Biochemist: This site on the zinc/iron-chelating domain-containing protein mixes hydrophobic side chains and strand backbone with charges of both signs. How does a minibinder cover the greasy parts while satisfying the polar ones?

The target is MAFKKRLSAKKKSELCLQCGKCCMAMTFSGGEVDDDARDEIHWMELHGLKIDYVIERGKTEYYFTIPQRCGALVEADGKFTCGVYDTRPQMCKDYDGRMEGPFGVADCLWRYESEGRPLPVSGPVRIQPRG

The starting binder is NPIMETRYQEAKPVVKELLKRFGYDPEKVKFDNKFLENFDEKYEDEMYPDEKQSVAIAIVYLMWNQ

Here is the predicted structure of the unmutated complex.
Amino acid sequence: MAFKKRLSAKKKSELCLQCGKCCMAMTFSGGEVDDDARDEIHWMELHGLKIDYVIERGKTEYYFTIPQRCGALVEADGKFTCGVYDTRPQMCKDYDGRMEGPFGVADCLWRYESEGRPLPVSGPVRIQPRG
Amino acid sequence: NPIMETRYQEAKPVVKELLKRFGYDPEKVKFDNKFLENFDEKYEDEMYPDEKQSVAIAIVYLMWNQ
């Protein structure tokens, strides 16, 4: 398959305006999965944190994601925008939801589109933000 | 841990289908964390991120509950 690649900034914006997932949670490294981590991971899961695991060369590490919506996230007219876009932190300027691993977004619309994958069926329900 | 048990039960069928995809019989393999770690290392570049996560969940569960 030819490398189709670089989505335009316009297309990225269109997809991210529909999605917003990168601004709805915070992901952190937890460290190695060992006996001490077992209780802490269980405690985190009970509090609604999402735990992701990475297995590399006999090492198991975990990452935890806090489902805390960013206070600057604006939801209006079925779109998600950053209320401080021009002054956002450098990490937000550098962030790419297509990255592999726990810091990426598994259902990132931008990643699926750039990879040519069918969009995920269980994607976000962003049409009606109120439950 | 009922949360990890639920995650494992959701991951297990995904892992079994992955094994079939790569030529294994899920009913004949020794379904433990060491086997799945080797499977992951061999096929990690041929799995989607959600599939890799299912394998990782199964590995951790089996590691804790062997």

Structural biologist: Every structure and outcome here is a computed prediction about the interface, not a measurement. At the start, the binder's first helix meets the target's His42, Glu45, Leu46 and Ile51. Its third helix lies across the target's strand residues Tyr53 and Ile55, with one end near Arg117 and the other at Arg38.

Biochemist: What happens with the binder mutations Y48D and D50V?

Structural biologist: Predicted affinity is about unchanged, so the baseline stays. The binder loses both Tyr48's packing and Asp50's salt bridge with the target's Arg117, while its Val60 gains contact with the target's Val33. The Arg117 contacts appear dispensable in this setting.

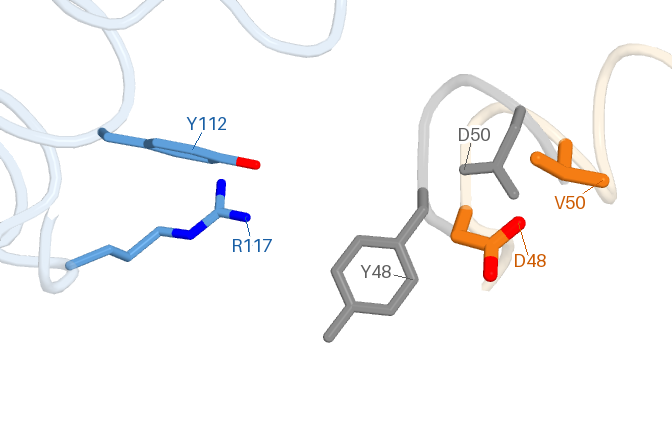
Y48D and D50V near Tyr112 and Arg117, with old side chains gray, new ones orange and target residues blue. In every panel, a dashed line is a polar contact in that particular model; the text goes by what most predictions agree on, which may be fewer bonds.

Biochemist: And E37D with A56L?

Structural biologist: Predicted affinity falls. Ala56, in the third helix, sits against the target's Tyr53 and Ile55, while Glu37 has no stable contact. Branched leucine might fit poorly there, but the candidate cannot be placed reliably, so that is a guess.

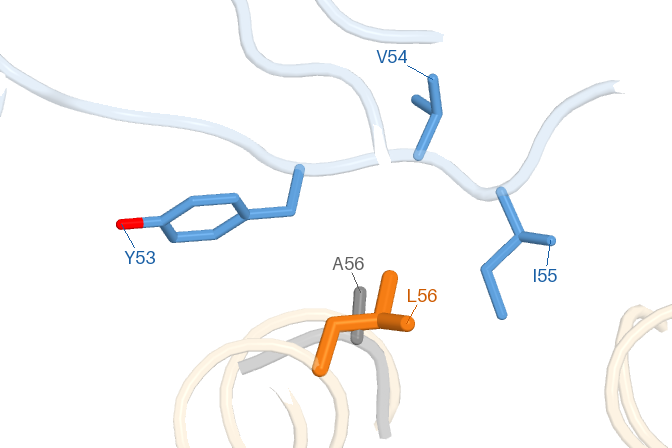
A56L beside the target's Tyr53, Val54 and Ile55.

Biochemist: What about E17L and P49E?

Structural biologist: There is a large fall in predicted affinity, and no trustworthy complex. Glu17, in the first helix, has no regular target partner, and Pro49 only grazes the target's Arg111 and Arg117. Those sparse contacts don't explain the loss.

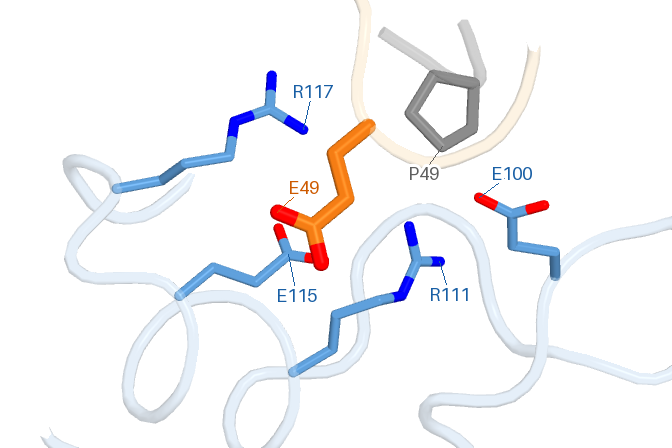
P49E overlaid on the baseline pose, near the target's Glu100, Arg111 and Arg117.

Biochemist: How do I3Q and Q53H fare?

Structural biologist: They lower predicted affinity and leave the binding mode uncertain. The binder's Ile3 rests on the target's Glu45 and Leu46, and its Gln53 hydrogen-bonds to the target's Tyr53 backbone. Either losing hydrophobic character or trading a flexible amide for a ring could be costly.

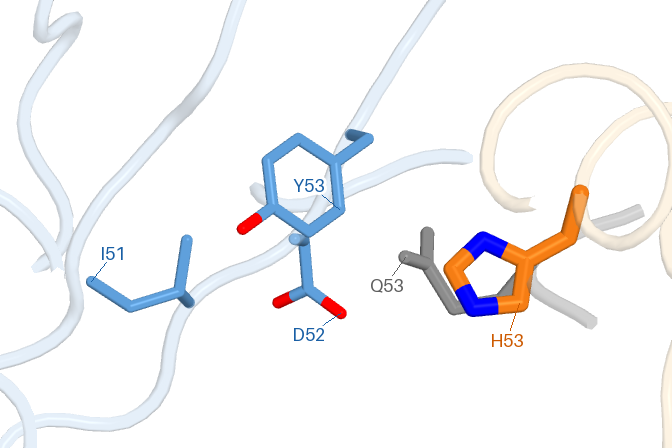
Q53H beside the target's Ile51, Asp52 and Tyr53.

Biochemist: Suppose the candidate carries E44D and Y48F.

Structural biologist: Predicted affinity holds roughly level, and neither is kept. In the binder's loop, Asp44 gives up Glu44's faint contact with the target's Ile55, and Phe48 only brushes the target's Arg117. The tyrosine hydroxyl seems to contribute little here.

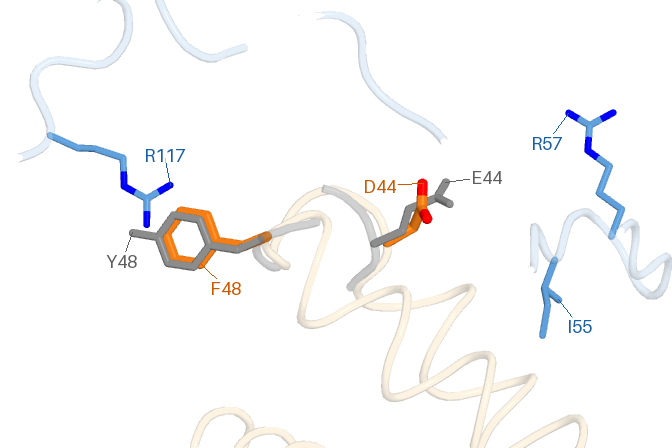
E44D and Y48F with the target's Ile55, Arg57 and Arg117.

Biochemist: What do N1V and K52R do?

Structural biologist: Predicted affinity drops, with no dependable placement. The binder's Asn1 hydrogen-bonds to the target's His42 and Glu45, which a valine side chain cannot do. That seems likelier to matter than changing Lys52, which keeps its charge and only skims the target's Glu100.

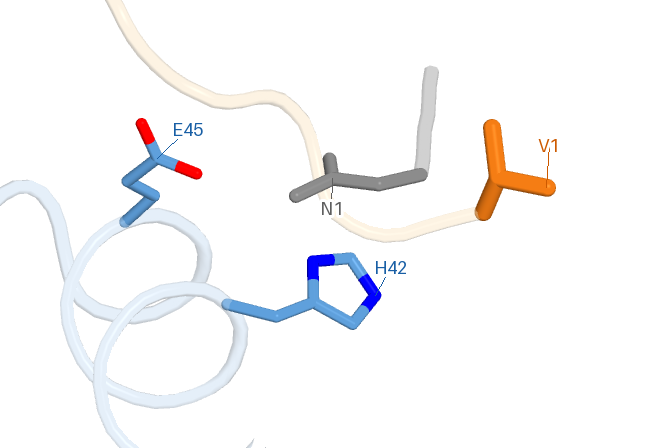
N1V overlaid on the baseline pose, beside the target's His42 and Glu45.

Biochemist: And P49E paired with A56Q?

Structural biologist: Predicted affinity rises, making this the new baseline. Where proline hardly reached, Glu49 lies against the target's Glu100, Ala106 and Arg111 and hydrogen-bonds to the Gly101 backbone. Gln56 retains alanine's contacts with the target's Tyr53 and Ile55, though the binder's Gln53 loses its hold. Glutamate's reach plausibly helps, but its opposite results with two partners prevent crediting it alone.

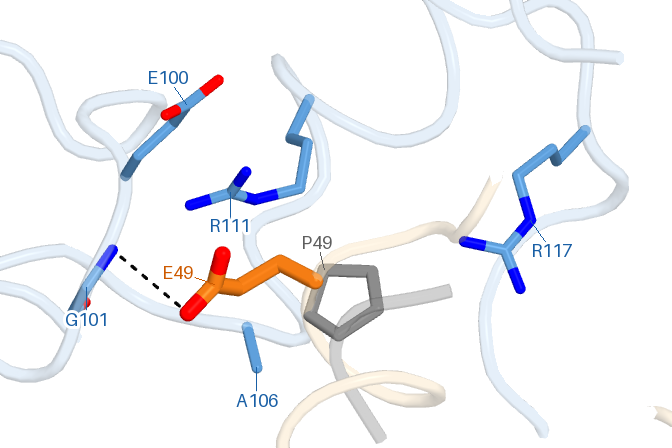
P49E among the target's Glu100, Gly101, Ala106 and Arg111.

Biochemist: From that baseline, what about N1Q and E51A?

Structural biologist: Predicted affinity falls steeply, and the pose becomes unreliable. Glutamine keeps Asn1's amide but adds a carbon, perhaps misplacing it against the target's His42 and Glu45. The binder's Glu51 has no lasting target contact, though it could matter indirectly.

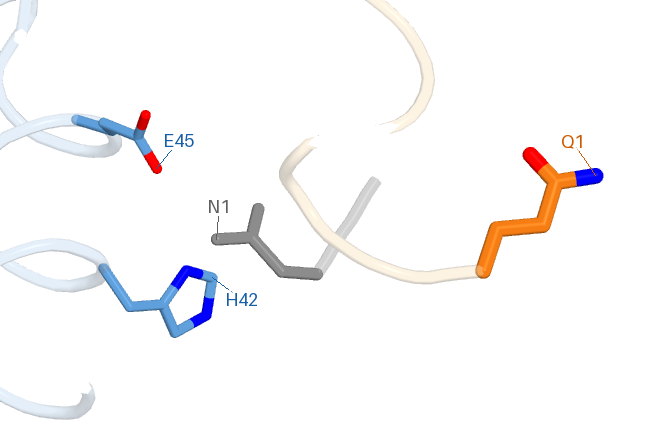
N1Q overlaid on the baseline pose, with the target's His42 and Glu45.

Biochemist: How about E49S with Q56E?

Structural biologist: That brings a sharp fall in predicted affinity, without a credible complex. Serine may be too short to reach Glu49's partners around the target's Gly101. Glu56 would put a charge against the target's Tyr53 and Ile55, where neutral side chains have been accommodated.

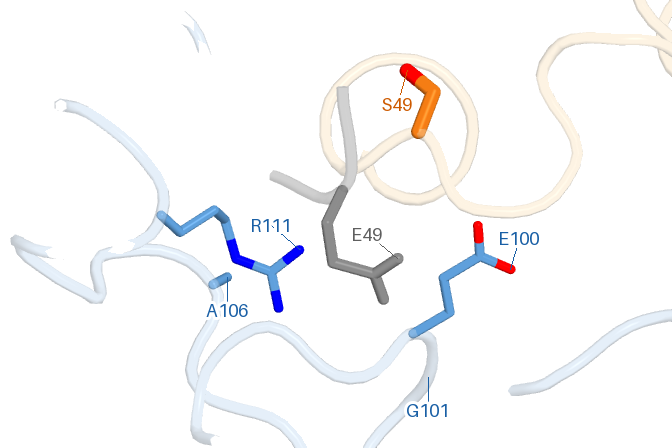
E49S overlaid on the baseline pose, near the target's Glu100, Gly101, Ala106 and Arg111.

Biochemist: What comes of R7N and D50Q?

Structural biologist: Predicted affinity is much lower and the placement doubtful. The binder's Arg7 forms salt bridges with the target's Glu45 and Asp52 and hydrogen-bonds to the Ile51 backbone, a span that short, neutral asparagine can hardly match. Asp50's bridge to the target's Arg117 was expendable earlier, which makes R7N the stronger suspect.

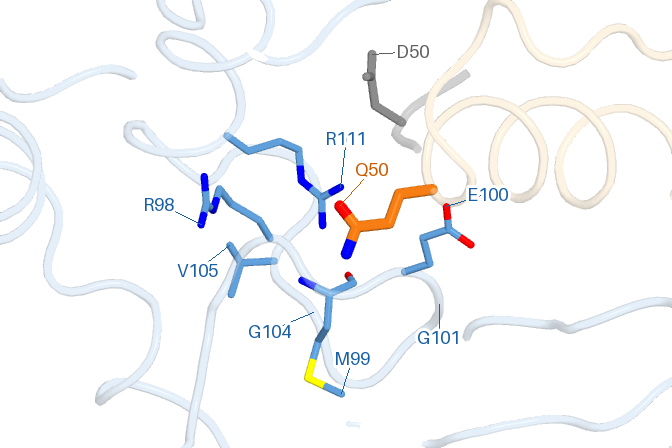
D50Q overlaid on the baseline pose, near the target's Glu100, Gly101 and Arg111.

Biochemist: And D32E together with E44R?

Structural biologist: The pair raises predicted affinity and is carried forward. Both are loop residues: position 32 has no stable contact either way, and Arg44 gains only a light touch on the target's Ile55. Elsewhere, the binder's Lys52 forms a salt bridge with the target's Glu100, Tyr48 meets the target's Met1, and Trp64 regains the target's Ile41. The benefit may therefore be indirect.

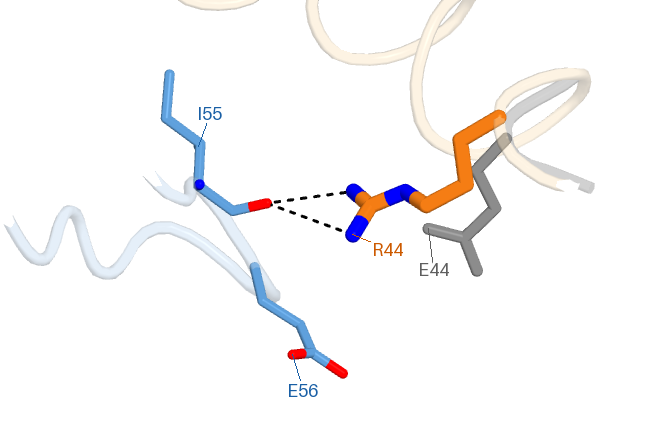
E44R near the target's Ile55 and Glu56.

Biochemist: What is the effect of E46V and K52M?

Structural biologist: Predicted affinity plunges, and no clear binding mode emerges. The binder's Glu46 only brushes the target's Met1, but Lys52 now pairs with the target's Glu100. Methionine has similar length without the charge, so losing that bridge is a reasonable explanation.

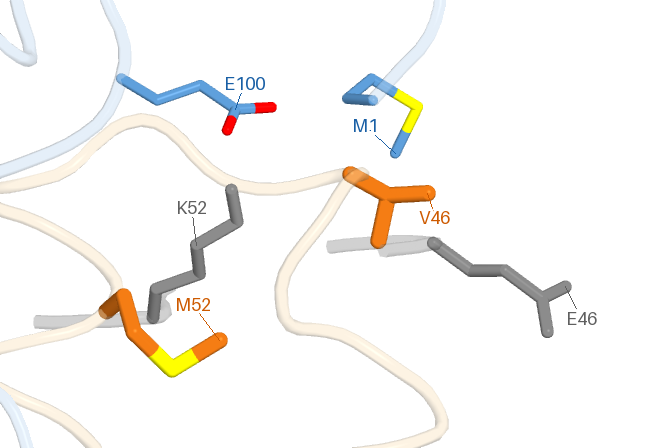
E46V and K52M overlaid on the baseline pose, with the target's Met1 and Glu100.

Biochemist: How does a candidate with E37Y and M63R do?

Structural biologist: Its predicted affinity falls, despite added contacts. Tyr37, in the second helix, reaches the target's Ile55 and hydrogen-bonds to the Gly58 backbone. Arg63 hydrogen-bonds to the target's Thr60, which methionine merely grazes. The contacts don't account for this result.

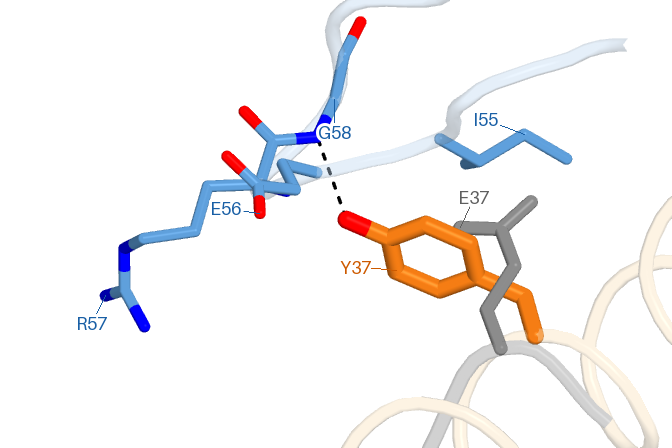
E37Y beside the target's Ile55, Glu56, Arg57 and Gly58.

Biochemist: What about E49H and K52L?

Structural biologist: A large drop in predicted affinity follows, with no reliable pose. Both alter how the binder meets the target's Glu100 loop. Histidine may not reproduce Glu49's fit and its hydrogen bond to the target's Gly101, and leucine cannot form Lys52's salt bridge.

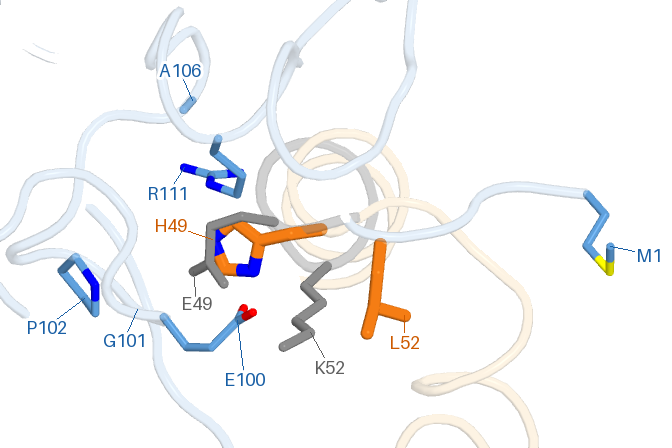
E49H and K52L near the target's Glu100, Gly101, Ala106 and Arg111.

Biochemist: And E37Y combined with D45E?

Structural biologist: Predicted affinity falls heavily, and the complex is uncertain. The binder's Glu37 has no steady partner, while Asp45 makes a backbone-to-backbone hydrogen bond with the target's Met1. A side-chain change needn't break such a bond, but could reshape the loop. Tyr37 is suspect too, appearing in both unfavorable candidates.

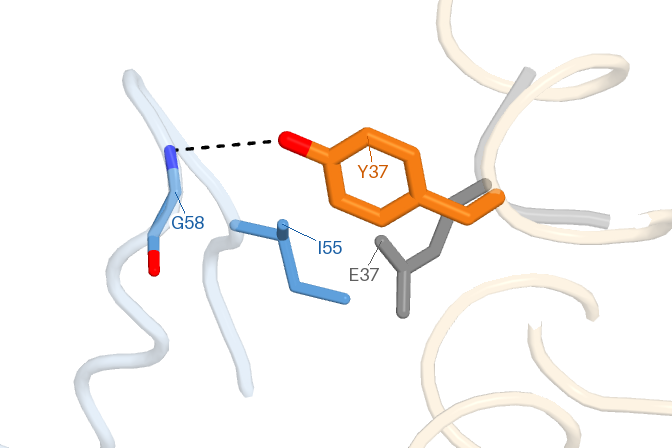
E37Y with the target's Ile55 and Gly58.

Biochemist: What if D45E comes with L36V?

Structural biologist: Predicted affinity goes down. Position 36, in the second helix, makes no regular contact before or after. Glu45 loses the backbone bond to the target's Met1 and comes close to the target's Glu100, so the longer acid may suffer charge repulsion.

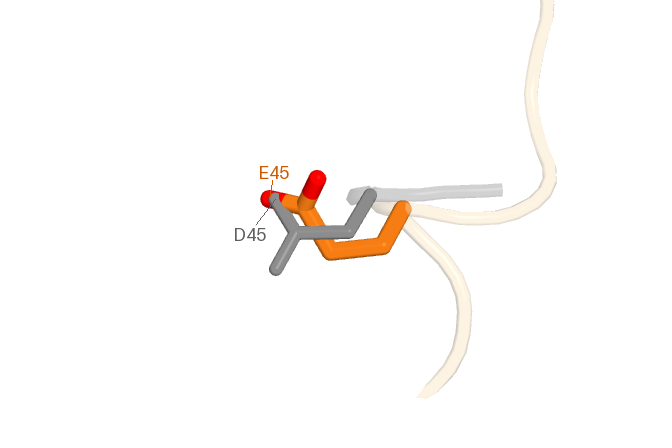
D45E, with no target residue close enough to be drawn.

Biochemist: How do E46W and Y48D turn out?

Structural biologist: They cut predicted affinity severely, leaving no convincing placement. Tyr48 now lies against the target's Met1, Glu115 and Arg117, so aspartate may cost more than it did in the starting design. Alternatively, bulky tryptophan may disturb the loop where Glu46 skims the target's Met1.

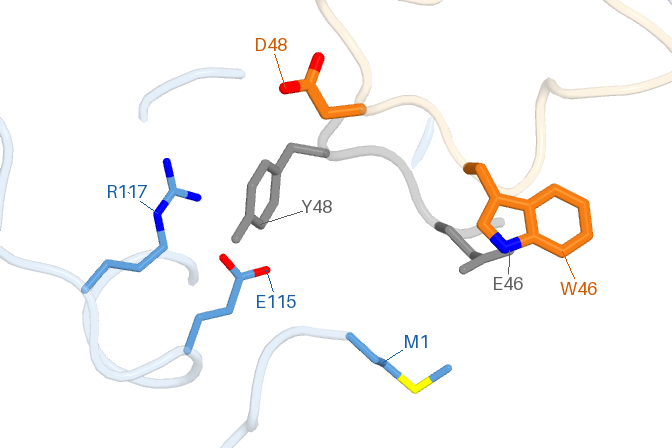
E46W and Y48D near the target's Met1, Glu115 and Arg117.

Biochemist: And D40L with M63R?

Structural biologist: Predicted affinity rises, and this becomes the baseline. Leu40, like the aspartate it replaces, only brushes the target's Ile55, while Arg63 hydrogen-bonds to the target's Thr60. The binder's Gln56 gains a hydrogen bond to the target's Tyr53 backbone, though Ile57 and Trp64 lose contact with that residue. Removing a charge beside a hydrophobic side chain may help, but neither mutation is isolated.

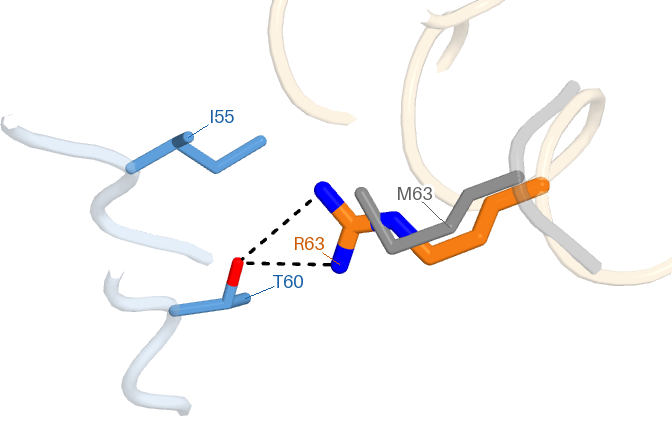
M63R with the target's Ile55 and Thr60.

Biochemist: What happens with E46P and Y48M?

Structural biologist: Predicted affinity falls a long way. The binder shifts, neither new residue holds a contact, and Glu49 loses its packing against the target's Gly101, Ala106 and Arg111. Proline may distort the loop, or methionine may fail to replace the tyrosine ring.

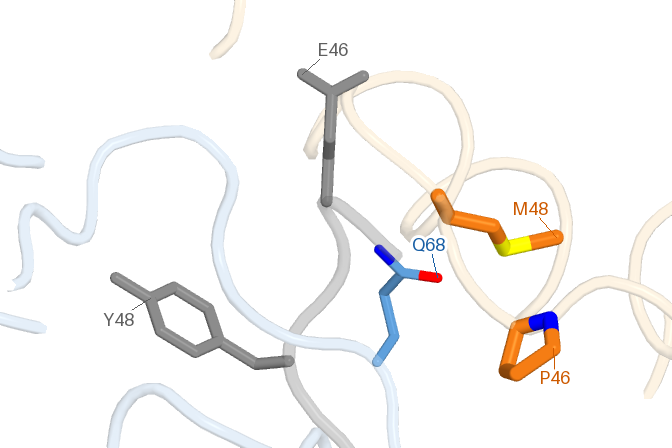
E46P and Y48M near the target's Gln68, with the old binder overlaid on the new pose.

Biochemist: Which design comes out best overall?

Structural biologist: The one carrying P49E, A56Q, D32E, E44R, D40L and M63R. Its predicted affinity is far above the start's, and its interface is modelled with confidence.

Its sequence is NPIMETRYQEAKPVVKELLKRFGYDPEKVKFENKFLENFLEKYRDEMYEDEKQSVQIAIVYLRWNQ

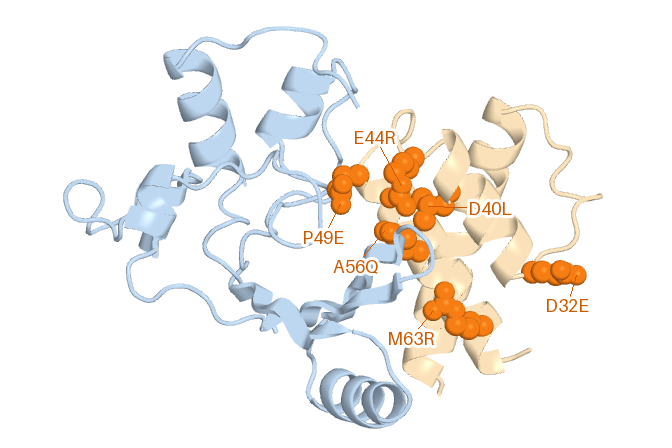
The whole final complex, with the target pale blue, the binder pale orange and side chains that differ from the start as orange spheres.

Biochemist: So what does this target want from a binder?

Structural biologist: The predictions favor contacts in three regions, though paired mutations make each individual preference an inference. Around the target's His42 to Asp52, they favor a short amide at binder position 1, a hydrophobic residue at 3, and arginine at 7 to reach Asp52 and the Ile51 backbone.

Along the target's strands, the binder's Ile59 and Val60 cover Ile55 and Tyr53, while neutral Gln56 both packs and hydrogen-bonds to their backbone. Arg44 also bonds to the target's Ile55 backbone, Arg63 to Thr60, and Trp64 holds Arg38.

Around the target's Glu100 loop, the predictions favor glutamate at binder position 49 and a positive charge at 52. Tyr48 alongside covers the target's Met1, Glu115 and Arg117, while Asp50's salt bridge looks less essential.

They discourage leucine or an acid at 56, a shorter neutral residue at 7, removing the charge at 52, tyrosine at 37, lengthening Asp45, and hydrophobic residues or proline at 46. Added contacts alone do not guarantee higher predicted affinity.